# Editing a minibinder against HDPD

The target is HDPD: MRADQKIGACDADNLFIDGKFPVDAVGVTIASGEGVLARGTVVAMSSKTKKCVILGTAAGESETLTPFGVLCDEVDATSTDAFTTAYRSGHFNREALIVDDDYTITEADEAALRNGGIFLDSAM

The starting binder is: SRVLTESELERRFIRIIIVMQELIEEAGSVSPEKLREGLMVAIEYLNDGDMTLNDLYQRVKKIFQ

Predicted complex (target, then binder):
Amino acid sequence: MRADQKIGACDADNLFIDGKFPVDAVGVTIASGEGVLARGTVVAMSSKTKKCVILGTAAGESETLTPFGVLCDEVDATSTDAFTTAYRSGHFNREALIVDDDYTITEADEAALRNGGIFLDSAM
Amino acid sequence: SRVLTESELERRFIRIIIVMQELIEEAGSVSPEKLREGLMVAIEYLNDGDMTLNDLYQRVKKIFQ
């Protein structure tokens, strides 16, 4: 009906810098206790559980949390683990990304994301 | 249940592909009967706007076990 209902279009959320960069999405499991995570949330994957948590979460004992991807959709992982999809590649607007409270994406985080094919930039 | 727009249906179809690929790979092989059952759940997901992607995943995973 309205133009913003186009098939496959990602309207209004300003998540991507441009539409020319290849984008892949894969399934991930969000760990129970993460609450409701929004589209555009950066997630890190646990070396122990292979589940994802919001980037900025403190790693547990013998655990590495590696920045992995950007959530495609809102997901509710309040009471149980929840399956969803995350972008594993793409060119994203840094200002639209969501991380844990009081966390700032570091250079190491960006390097890990680039290794997976995720590039961050600022929209002008 | 809520009626899905064309845009929402296309997005959900892509999500079904991801779910089915991952669960078939996890199971190793899936009998034709179980595959049909999983696809029936996927059709339900396309018709029920209140059904979440996680609901689809969990129901198909159980069928494929």

Every structure and outcome here is a computer prediction, and none is a laboratory measurement.

## 1. Mutant T5S

If we swap in T5S, does the binder hold the target any differently? Not really; predicted binding is about the same. Binder position 5 lies in a loop, where neither threonine nor serine keeps in contact with the target. The starting design remains the running best.

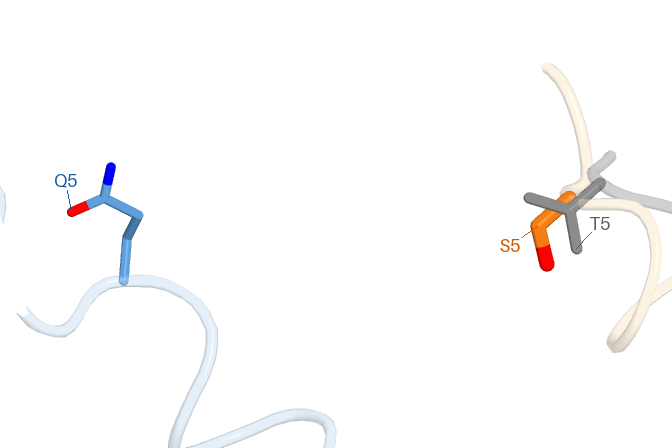
T5S near target Gln5, with the old side chain in gray, the new one in orange and the target in blue. These views use one predicted model apiece and draw its polar contacts as dashes; the text counts only contacts that most of the models share.

## 2. Mutant R15Q

Does R15Q leave binding better or worse than the running best? Far better, the prediction says. In the binder's first helix, Arg15 forms a salt bridge with target Asp73 and both touches and hydrogen-bonds to target Thr85. Gln15 keeps the Thr85 contacts and hydrogen-bonds to Asp73.

New contacts also appear: binder Ser7, Arg11 and Ile14 reach target Asp11, Ile7 and Ala3, respectively. The shorter, neutral glutamine may let the helix settle more snugly. This mutant becomes the running best.

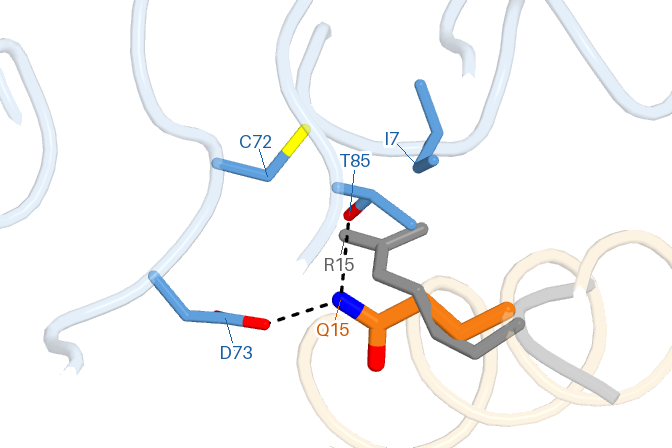
R15Q beside target Ile7, Cys72, Asp73 and Thr85.

## 3. Mutant I14T + Y57G

Would I14T + Y57G be a step backward? Yes, predicted binding worsens greatly. Binder Ile14, in the first helix, rests against target Ala3, Lys6 and Ile7, while binder Tyr57, in the third, meets target Phe83. The mutant cannot be placed reliably on the target. Losing nonpolar surface at two sites is a plausible cause, but neither edit can be blamed alone.

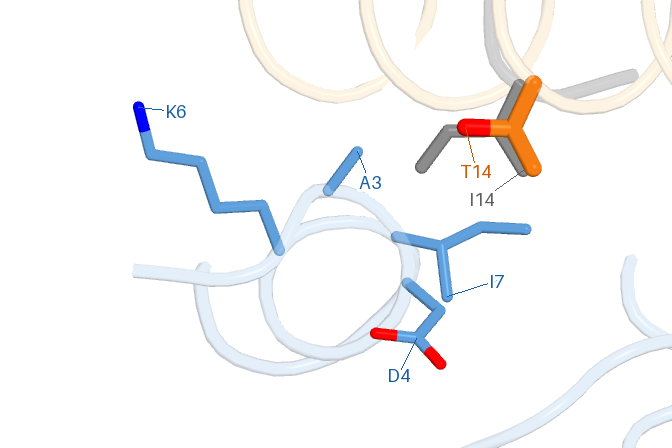
I14T beside target Ala3, Asp4, Lys6 and Ile7.

## 4. Mutant S7A

Does swapping in S7A change the binder's hold? Not appreciably, in the prediction. Ser7, in the binder's first helix, hydrogen-bonds to target Asp11. Alanine lacks the hydroxyl and makes no lasting contact, which suggests that this bond contributes little. The running best keeps serine.

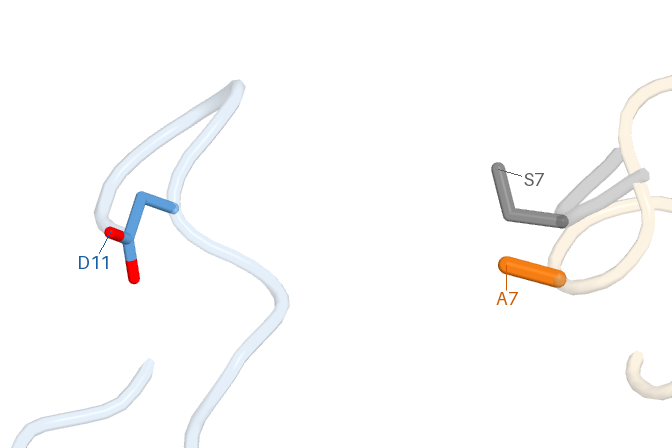
S7A beside target Asp11.

## 5. Mutant R11E

Is binding better or worse with R11E? It is predicted to be far worse. Binder Arg11, in the first helix, forms salt bridges with target Asp11 and Asp73 and lies against target Ile7, although the target's positive Arg39 is close. Glutamate loses both bridges and brings a negative charge near Asp73, probably repelling it. Hydrogen bonds from binder Ser7 to target Asp11 and binder Gln15 to target Thr85 also disappear.

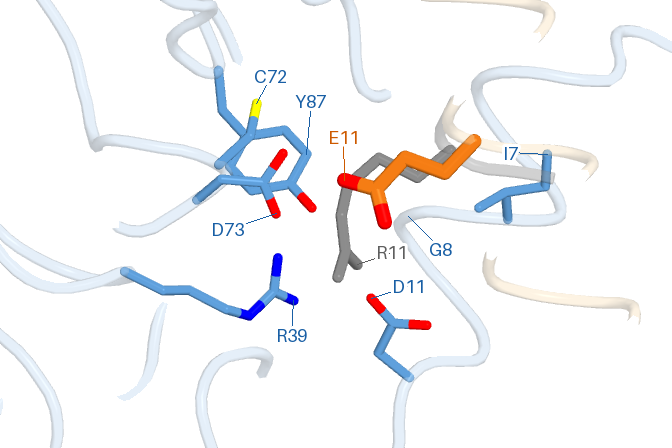
R11E among target Ile7, Asp11, Arg39 and Asp73.

## 6. Mutant E10K + I14M

Would E10K + I14M set the binder back? No, predicted binding more or less stands still. In the binder's first helix, Glu10 only grazes target Lys6, and Lys10 finds no steady partner. Binder Met14 trades isoleucine's contacts with target Ala3, Lys6 and Ile7 for one with Ala25, and binder Arg11 leaves target Ile7. The new nonpolar contact may offset the losses. Neither edit is carried forward.

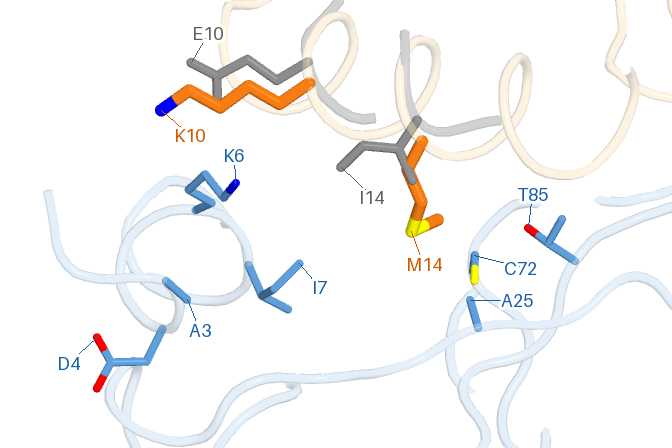
E10K + I14M with target Ala3, Lys6, Ile7 and Ala25.

## 7. Mutant R11Q

With R11Q in place, does the binder hold on any differently? Yes, its predicted hold is much weaker. Binder Gln11 hydrogen-bonds to target Asp73, but arginine's salt bridges and its contact with target Ile7 are gone, and neighboring contacts fall away too. Because glutamine is neutral, the result suggests that losing arginine is costly even without added repulsion.

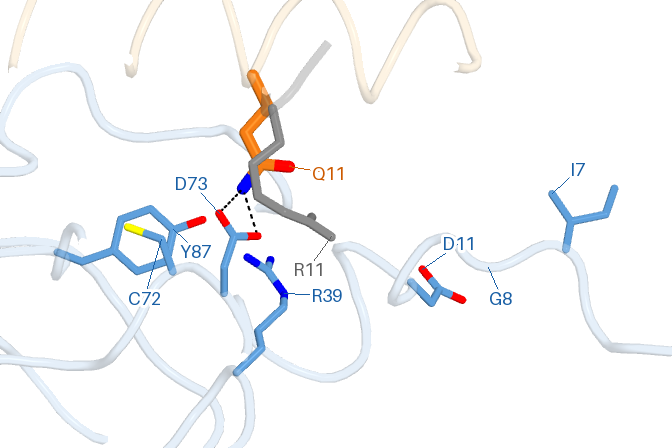
R11Q among target Ile7, Asp11, Arg39 and Asp73.

## 8. Mutant S7K + I18Y

Does S7K + I18Y bind better or worse than the running best? Far worse, by prediction. Before the edits, binder Ser7 hydrogen-bonds to target Asp11, and binder Ile18, further along the first helix, nestles against target Ala25 and Thr85. Afterward, no dependable bound arrangement emerges. Both replacements are larger and might disturb the fit, but this mutant cannot separate their effects.

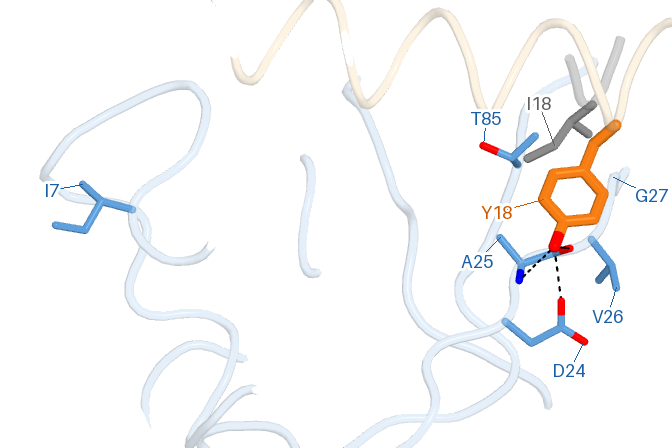
I18Y beside target Ala25, Val26, Gly27 and Thr85.

## 9. Mutant Q15E

Would Q15E be a step backward? Yes, a large one for predicted binding. Binder Gln15 hydrogen-bonds to target Asp73 and Thr85. Glutamate has nearly the same shape, but loses those bonds and puts a negative charge beside Asp73. Binder Arg11 also loses its salt bridge to target Asp11. This acidic patch seems to prefer a side chain that can donate a hydrogen bond.

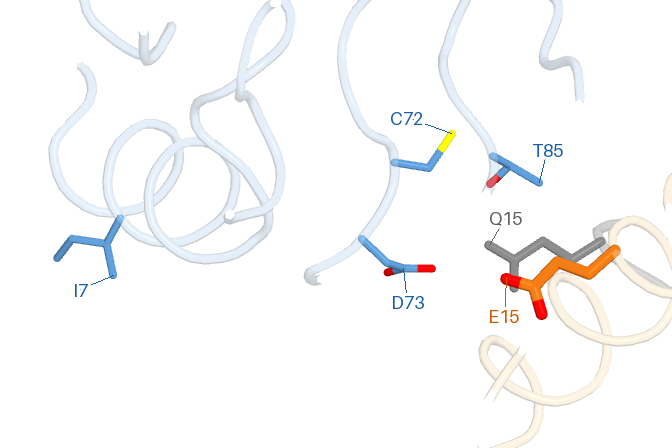
Q15E beside target Ile7, Cys72, Asp73 and Thr85.

## 10. Mutant E22G + Y57Q

If we swap in E22G + Y57Q, does the hold change? Yes, it is predicted to weaken. Binder Glu22, in the first helix, hydrogen-bonds to the backbone of target Gly27 and touches target Phe83; glycine does neither. Binder Gln57 still meets Phe83, though without tyrosine's ring, and binder Ser7 and Arg11 lose their bonds to target Asp11. A more flexible helix or poorer cover for Phe83 could be responsible.

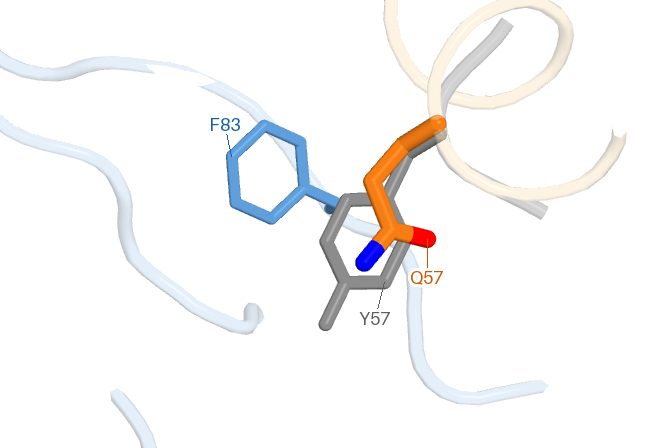
Y57Q beside target Phe83.

## 11. Mutant Y57F

Does Y57F leave binding better or worse? Neither; the predictions look about equal. Binder Phe57 leans on target Phe83 as tyrosine does, so the hydroxyl appears dispensable. Binder Ile14 loses touch with target Ala3 and Lys6 at no evident cost. The running best keeps tyrosine.

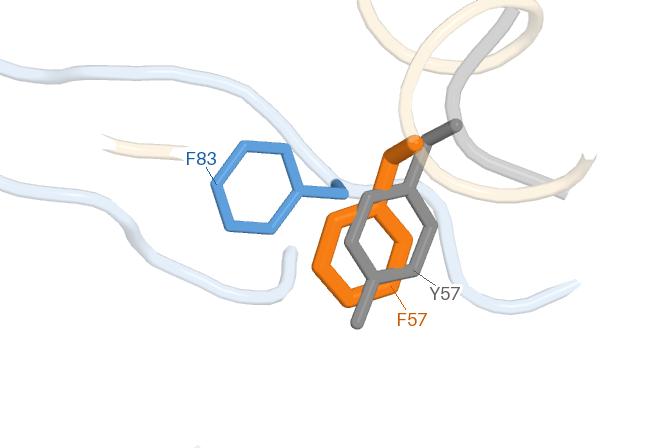
Y57F beside target Phe83.

## 12. Mutant R11D

Would R11D set the binder back? Yes, computed binding worsens. The binder's new aspartate touches target Ile7 and hydrogen-bonds to the backbone of target Gly8, but cannot replace arginine's salt bridges. Binder Ile14 shifts from target Ala3 and Lys6 to Gln5. These substitute contacts may explain why the setback is smaller than with glutamate or glutamine.

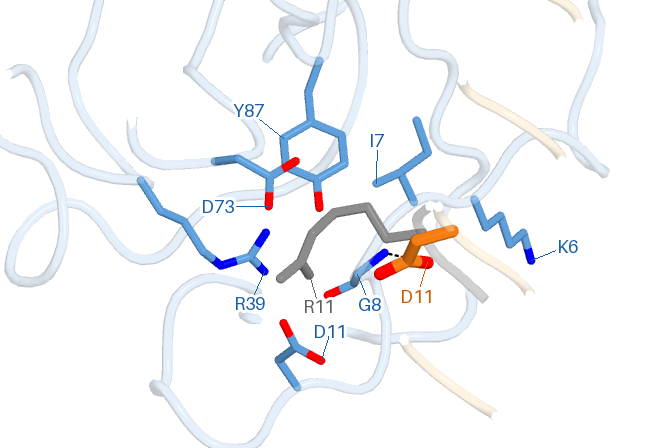
R11D among target Ile7, Gly8, Asp11 and Asp73.

## 13. Mutant R11Q + E22V

Does the binder hold on differently with R11Q + E22V? Yes, it loses much of its predicted hold. Binder Gln11 again offers target Asp73 only a hydrogen bond. Binder Val22 gives up glutamate's bond to target Gly27 and scarcely reaches target Phe83. R11Q alone already causes a large drop, so we learn little about valine's own effect.

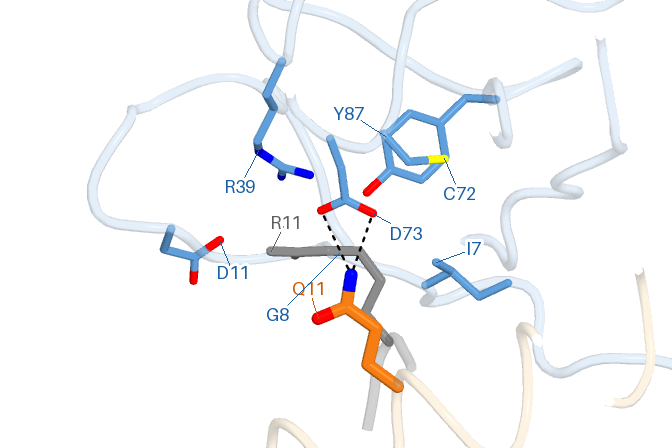
R11Q with target Ile7, Asp11, Arg39 and Asp73.

## 14. Mutant Y45F + L53V

Is Y45F + L53V better or worse than the running best? It is predicted to bind better. Binder position 45, in the second helix, has no lasting target contact with either side chain. In the binder's third helix, Leu53 touches target Phe83, Thr84 and Thr85, whereas Val53 touches just Phe83 and Thr84.

Next door, the backbone of binder Asn54 gains a hydrogen bond to the backbone of target Phe83. The smaller valine may allow a closer approach, although neither edit is tested alone. Both enter the running best, joining R15Q.

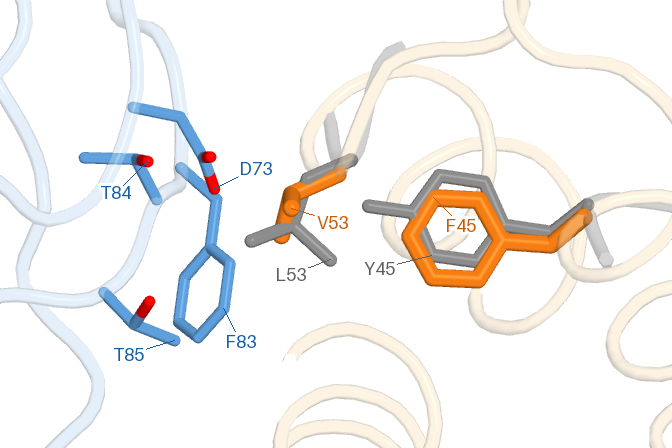
Y45F + L53V with target Asp73, Phe83, Thr84 and Thr85.

## 15. Mutant I18Y

Would I18Y alone be a step backward? Yes, predicted binding falls sharply. Binder Ile18 now sits against target Ala25, Val26 and Thr85. Tyrosine keeps the first two and adds a hydrogen bond to the Ala25 backbone, but leaves Thr85. Binder Glu22 also parts from target Phe83, while binder Arg11 picks up target Cys72. The bulky ring may fit poorly despite its extra bond.

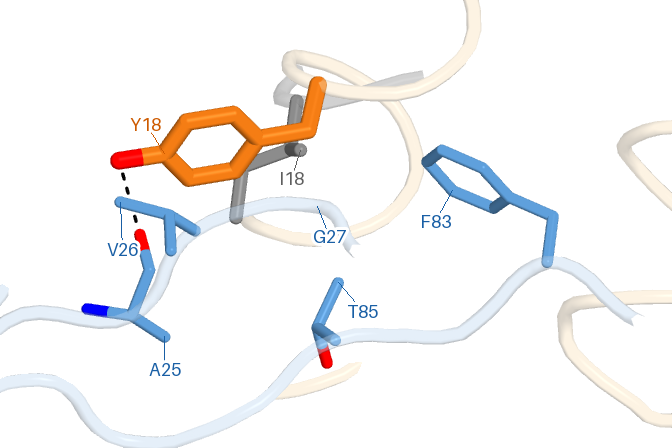
I18Y beside target Ala25, Val26, Phe83 and Thr85.

## 16. Mutant R11E + I18T

If we swap in R11E + I18T, is the hold any different? Yes, it is expected to be far weaker. Binder Glu11 hydrogen-bonds to target Tyr87 in place of arginine's salt bridges. Binder Thr18 retains target Val26 and Thr85 but loses Ala25, and the bond between the backbones of binder Asn54 and target Phe83 disappears. Given mutant 5, the charge reversal could be enough to explain the drop.

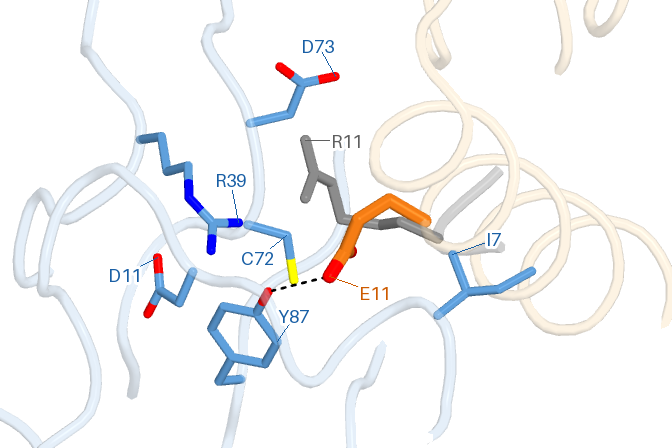
R11E among target Asp11, Arg39, Asp73 and Tyr87.

## 17. Mutant S7I + E22L

Does S7I + E22L leave binding better or worse? Neither; modelled binding is about equal. The binder's new Ile7 touches target Cys10 instead of hydrogen-bonding to target Asp11, and binder Leu22 meets target Phe83 as glutamate does. Binder Asn54 exchanges its backbone-to-backbone bond with Phe83 for a packing contact. The two nonpolar replacements seem tolerated together, but are not carried forward.

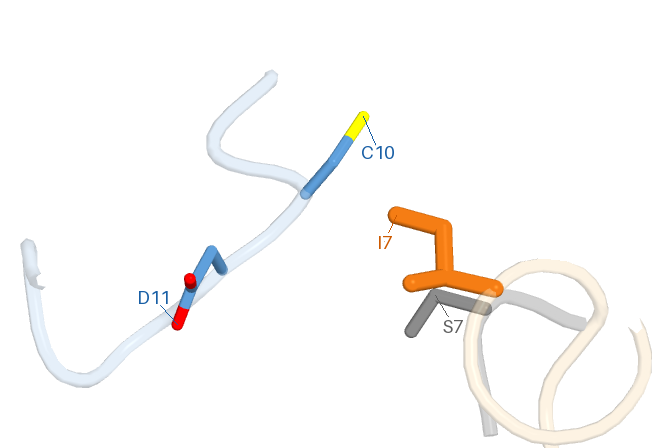
S7I beside target Cys10 and Asp11.

## The resulting design

The overall best carries R15Q + Y45F + L53V and is predicted to bind far better than the start, with a confidently modelled interface.

Its sequence is: SRVLTESELERRFIQIIIVMQELIEEAGSVSPEKLREGLMVAIEFLNDGDMTVNDLYQRVKKIFQ

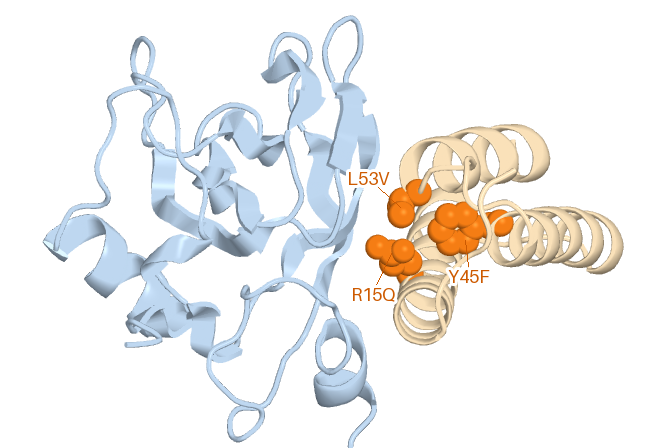
The whole final complex, with the target in pale blue, the binder in pale orange and the side chains that differ from the start as orange spheres.

## What HDPD wants from a binder

Facing the acidic patch of target Asp11 and Asp73, the predictions favor arginine at binder position 11, long and positive enough to bridge both. At binder position 15 they favor neutral glutamine, which hydrogen-bonds to target Asp73 and Thr85, over either arginine or glutamate. Acidic side chains fare poorly at both positions, as does glutamine at 11.

At binder position 18, they favor nonpolar isoleucine over bulky tyrosine against target Ala25, Val26 and Thr85. Target Phe83 is surrounded by binder Val19, Glu22, Val53 and Tyr57, with binder Asn54 bonding to its backbone. Either tyrosine or phenylalanine serves at 57, and valine at 53 is favored in combination with Phe45.

Binder positions 5, 7 and 10 appear more permissive, and methionine at 14 is tolerated alongside Lys10. Beyond protecting positions 11, 15 and 18, the predictions favor keeping nonpolar bulk at 14, a side chain that reaches Phe83 at 22 and a ring at 57, though the evidence against removing these comes only from paired edits.